Reshaping a nanobody against kelch-like protein 10

The target is kelch-like protein 10 from Pseudopipra pipra, or possibly one domain of it. Its binding site combines helical residues (T42, Y43, T46, L47, S50, Q94), a strand (V55 to E57) and the flanking loops (T51 to K53, I58 to G60). Every structure and effect on binding described here comes from computation, not experiment.

Target sequence: MSGRNWSIANELRLEGTFCDVIIRVNGVEFKAHKLILSCQSTYFRTLFTSTDKMVYEIPGVSAEMMGLIIDYAYTETVPITEDNVESLLAAADQFGVKGIVNLCSEFLISRL

Starting nanobody: EVQLVESGGGLVQAGGSLRLSCVASGINIKNDLLAWYRQPPGNERDWVATILLDNIRYADSVKGRFTVSRDNAKNTLYLQMNSLEPEDTATYYCWDQEFEIWGQGTLVTVSS

Numbering runs sequentially along each chain, without an antibody scheme. Target residues are marked as such, and all others are the nanobody's. Each mutant is compared with the parent, the best design so far.

1. What does N31Q/W95K do, when N31 in CDR1 grazes target S50 and T51 and W95 in CDR3 rests on target E57? The mutant ranks far lower, and no reliable complex emerges. Losing the broad tryptophan ring may be costly, but either replacement could be responsible.

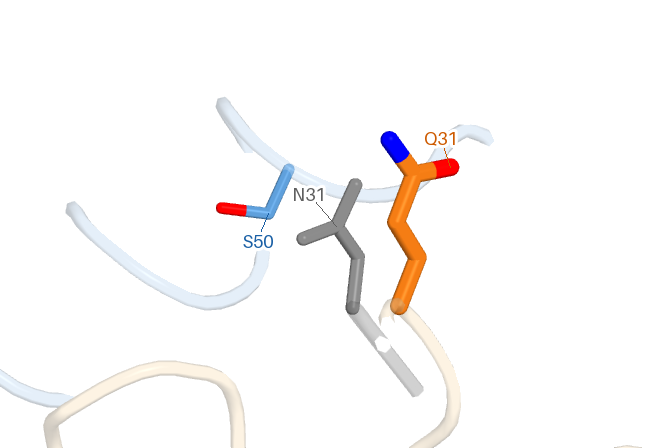
N31Q near target S50, with the old side chain gray, the new one orange and the target's residues blue. In every panel, a dashed line is a polar contact in that particular model; some don't hold up in repeat predictions, and the text doesn't count them.

2. R57 in CDR2 touches target Y43, Q94 and F95, hydrogen bonding to Q94 and the P59 and G60 backbone. Q97 in CDR3 contacts target K53 and Y56 and bonds to the K53 and E57 backbone. How does R57L/Q97H fare? Predicted binding is greatly reduced. With no trustworthy pose, the two effects cannot be separated.

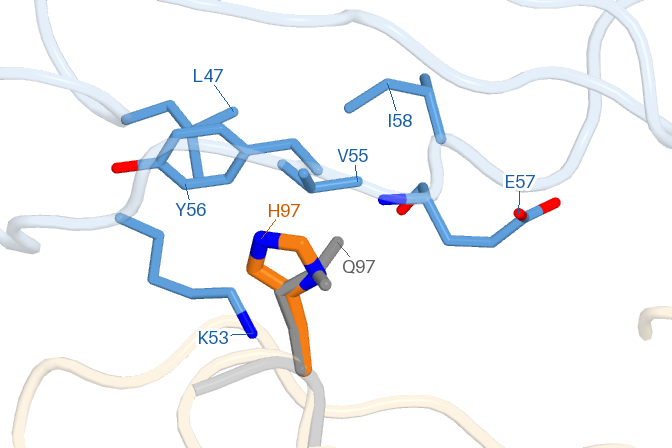
Q97H laid onto the parent's pose, beside target K53, Y56 and E57.

3. What if R57D reverses the charge of that arginine, with its hydrogen bonds to the target? Predicted binding is essentially unchanged. Aspartate only brushes target Y43 and Q94, and L52 loses target Y43, so the arginine's network apparently brings little net benefit.

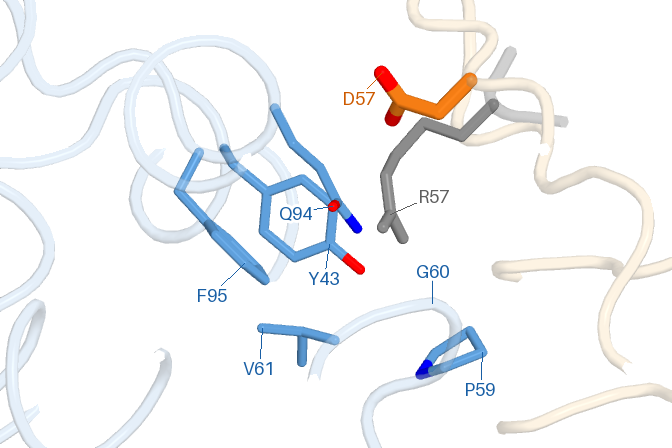
R57D among target Y43, P59, G60, Q94 and F95.

4. N31 lies at the edge of target S50 and T51, and N55 in CDR2 leans on target Y43. What comes of N31D/N55I? The mutant is expected to be a stronger binder and becomes the parent. D31 stays peripheral, while I55 touches both target Y43 and T46. Added nonpolar packing on the helix is a plausible reason, though neither replacement is tested alone.

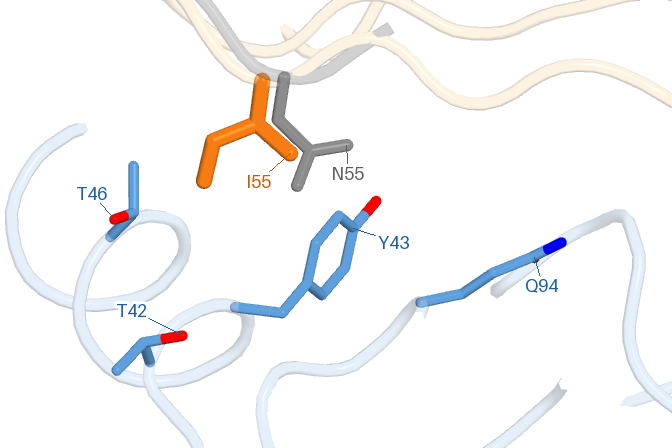
N55I beside target T42, Y43, T46 and Q94.

5. How does T50I/E98N compare, given that T50 in CDR2 meets target P59 and E98 in CDR3 lies against target K53, with a backbone hydrogen bond? It scores below the parent. I50 keeps target P59 and N98 adds target T51, but L52 and R57 both lose target Y43 as R57 rearranges its hydrogen bonds. That disturbance may outweigh the gains.

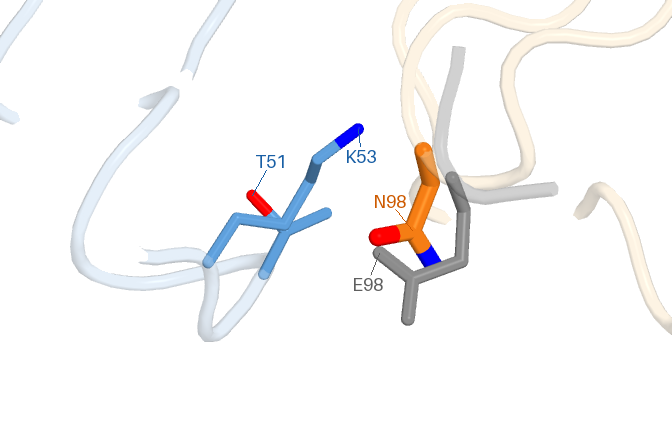
E98N next to target T51 and K53.

6. T50 touches target P59, and L52 in CDR2 spans target Y43, T46 and L47. What follows from T50L/L52A? The mutant ranks far lower and has no dependable pose. Alanine could leave a gap against the helix, or leucine could crowd the proline.

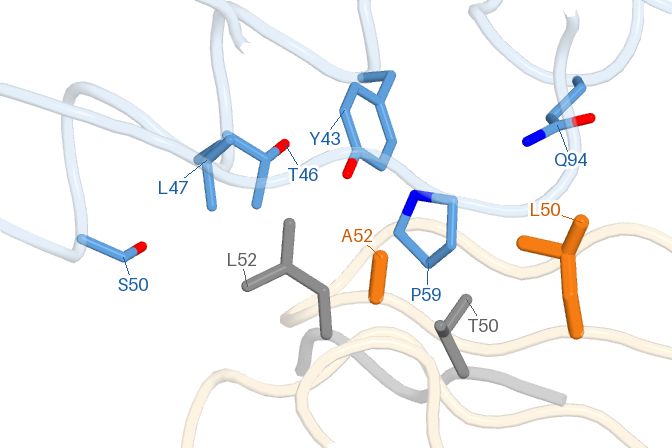
L52A and T50L facing target Y43, T46, L47 and P59.

7. Does D32H matter, at a CDR1 position with no steady target contact? The mutant scores level with the parent, which is kept. Histidine makes no lasting contact either, probably explaining the indifference.

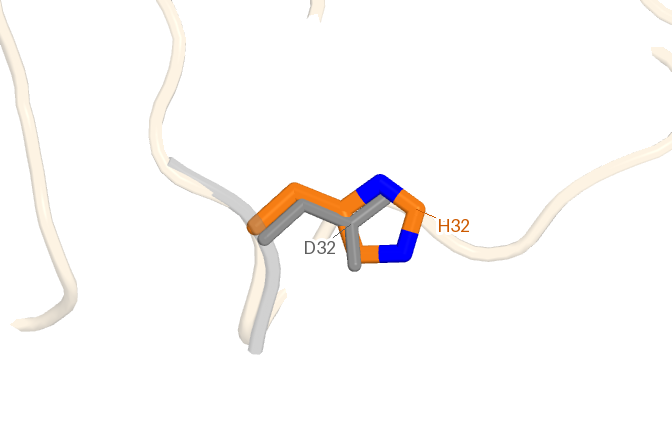
D32H, with no target residue close enough to draw.

8. L33 in CDR1 sits against target L47. What happens when L33I moves the side chain's branch point? This is predicted to impair binding severely, leaving no convincing complex. Both residues are equally large and hydrophobic, so shape is the likely issue: isoleucine branches right beside the backbone.

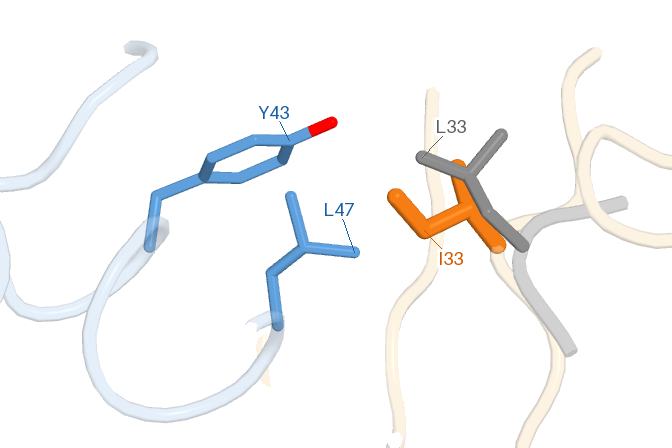
L33I near target Y43 and L47.

9. R57 currently contacts target Y43 and F95 and hydrogen bonds to target P59, G60 and Q94. What does R57L do by itself? Predicted binding is greatly improved, and this mutant becomes the parent. L57 nestles against target Y43 and Q94. L33 and W95 gain target P59, while T50 loses it and L52 loses target Y43. A compact nonpolar group seems to suit this spot better than either charge. Q97H is now the suspect in mutant 2, although the parent differed.

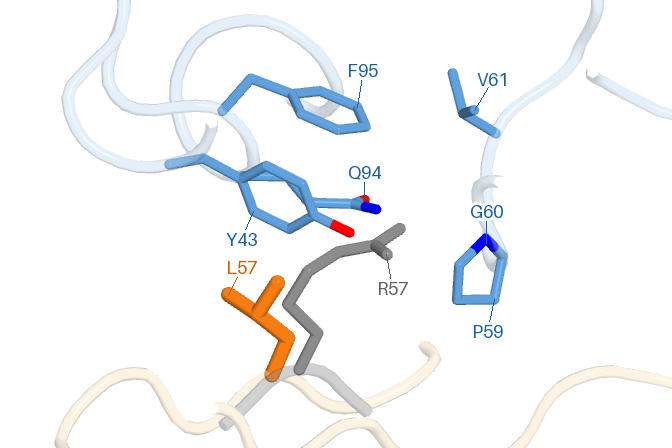
R57L among target Y43, P59, G60, Q94 and F95.

10. L53 in CDR2 skims target T46 and S50, while E98 lies along target K53. Where does L53Q/E98Y rank? Higher, making it the next parent. Q53 packs against target T46 and hydrogen bonds to target S50. Y98 covers target T51 and K53 and keeps its backbone bond, although Q97 loses its own to target K53. Either replacement could supply the gain.

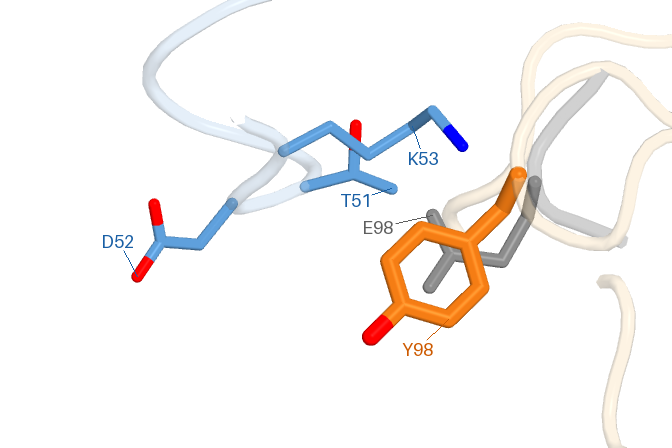
E98Y alongside target T51, D52 and K53.

11. With L57 resting on target Y43 and Q94, what is the effect of restoring arginine through L57R? The mutant is expected to be a weaker binder. The hydrogen bonds to target P59, G60 and Q94 return, along with several packing contacts. They may not repay the cost of drawing a charged group out of water.

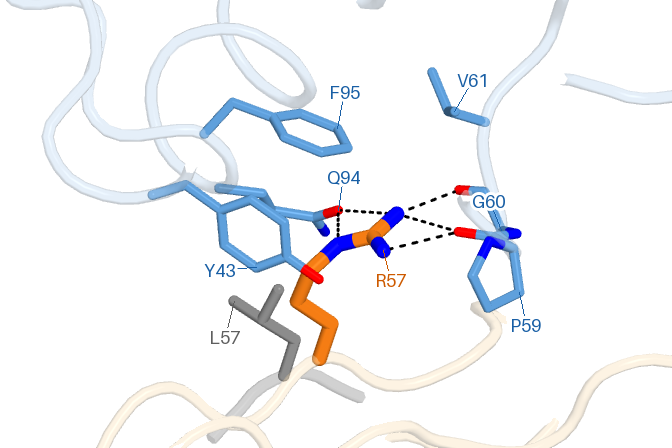
L57R beside target Y43, P59, G60, Q94 and F95.

12. I55 now touches target T46, and Y98 covers target T51 and K53. How does I55Y/Y98E perform? It ranks lower. Y55 reaches target T42, Y43 and T46, hydrogen bonding to the first two, but E98 gives up target T51 and Q97 loses target Y56. The losses around CDR3 might dominate, or tyrosine might fit poorly despite its contacts.

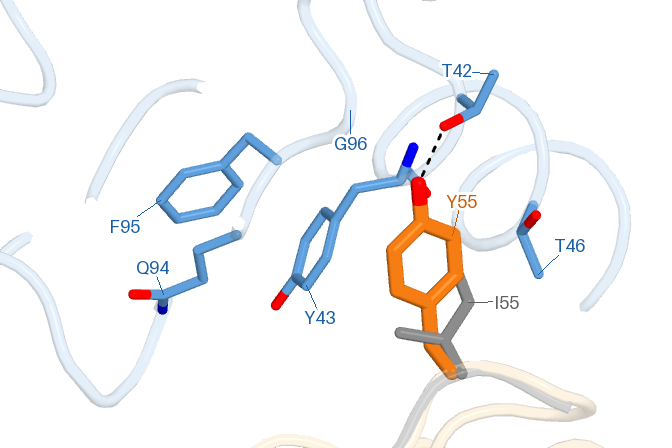
I55Y near target T42, Y43, T46 and Q94.

13. What about L33I/Y98E, with L33 bridging target L47 and P59 and Y98 on the target's T51 to K53 loop? The mutant scores far below the parent. I33 keeps both partners, but E98 retains only its backbone bond. Framework W47 loses target P59, Q97 its bond to target E57, and E100 its salt bridge to target K53. A misfit at 33 could be spreading, consistent with mutant 8.

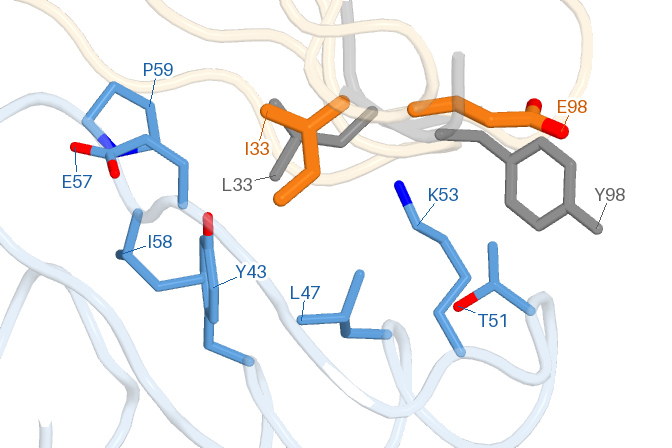
L33I and Y98E with target L47, T51, K53 and P59.

14. L33 touches target L47 and P59, and L57 touches target Y43 and Q94. What results from L33I/L57Y? Predicted binding is sharply reduced. The nanobody shifts: I33 moves to target Y43, T46 and L47, Y57 bonds to target T42, and framework Y37 displaces W47 at target P59 and G60. Either altered shape could unsettle the original fit.

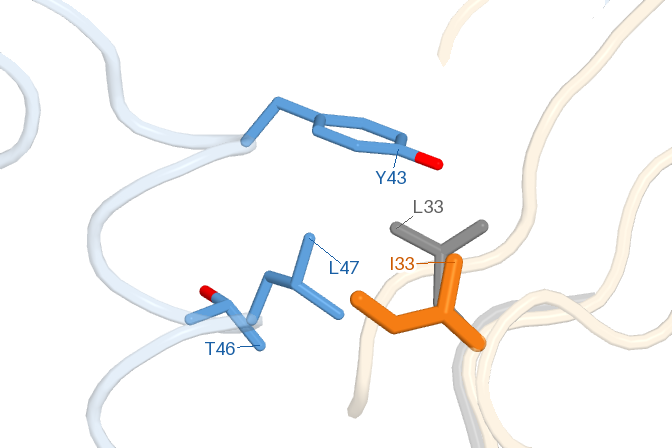
L33I near target Y43, T46 and L47, with the parent laid onto the new pose.

15. D31 only grazes target S50 and T51, whereas Y98 packs against target T51 and K53. What changes with D31N/Y98N? Predicted binding stays about the same, and the parent remains. N31 touches target S50, and N98 keeps target T51 and the backbone bond to target K53. Unless the effects cancel, neither the charge at 31 nor the ring at 98 is essential.

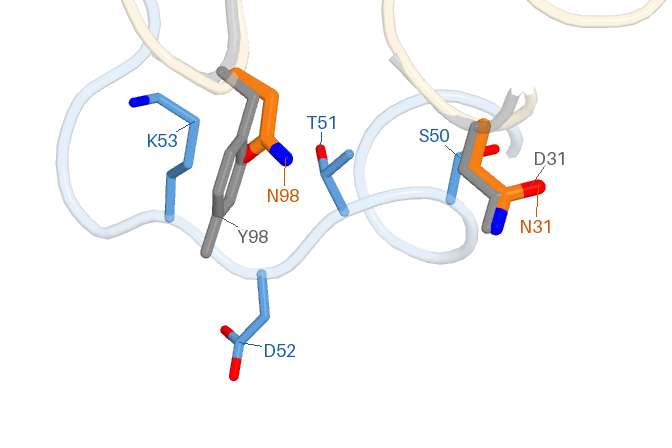
Y98N and D31N around target S50, T51, D52 and K53.

16. Where does L33A/I55L land, when L33 spans target L47 and P59 and I55 meets target T46? It ranks far lower. L55 touches target Y43 and T46, but A33 scarcely reaches target L47 and misses P59. A gap at 33 is the likelier cause, though the pairing leaves this unproven.

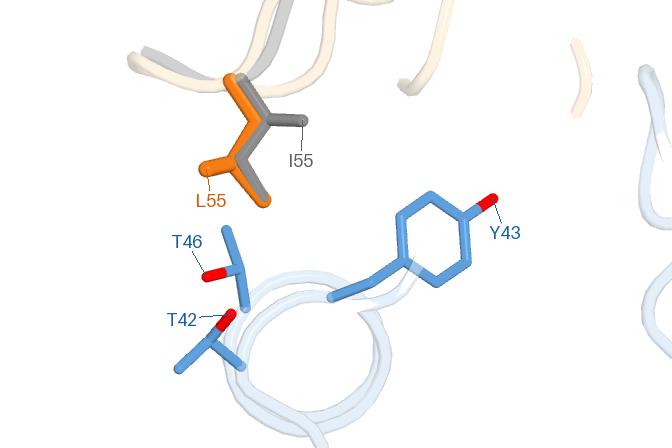
I55L beside target T42, Y43 and T46.

The best design is mutant 10, which carries N31D/L53Q/N55I/R57L/E98Y. It ranks far above the start and has a confidently predicted interface.

Final nanobody: EVQLVESGGGLVQAGGSLRLSCVASGINIKDDLLAWYRQPPGNERDWVATILQDIILYADSVKGRFTVSRDNAKNTLYLQMNSLEPEDTATYYCWDQYFEIWGQGTLVTVSS

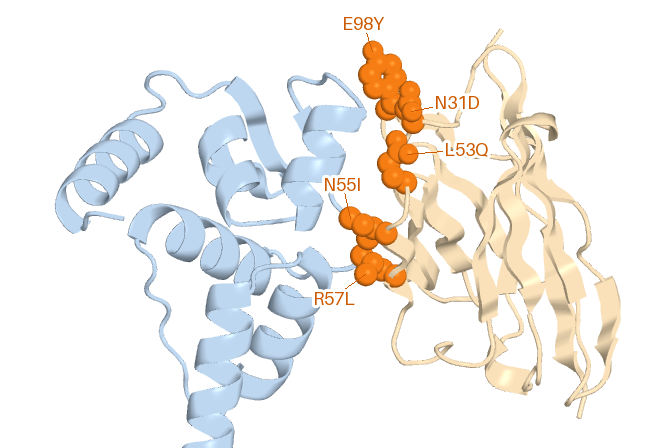
The final complex, with the target pale blue, the nanobody pale orange and the changed side chains as orange spheres.

The predictions favor well-fitted nonpolar side chains over the target's helix and P59. The clearest preferences are leucine at 33, between target L47 and P59, and leucine at 57, against target Y43 and Q94. L52 and I55 cover the helix, and W47 and W95 meet target P59, though none of these is tested alone.

Around that core, the favored design places hydrogen bonds from Q53 to target S50 and from Q97 to the target E57 backbone, with a salt bridge from E100 to target K53. Tyrosine or asparagine at 98 reaches target T51, while positions 31 and 32 appear tolerant. The predictions argue against isoleucine at 33 and a charge at 57, and less certainly against shrinking 33 or 52, enlarging 50, or replacing W95 or Q97. Extra hydrogen bonds alone do not signal stronger predicted binding.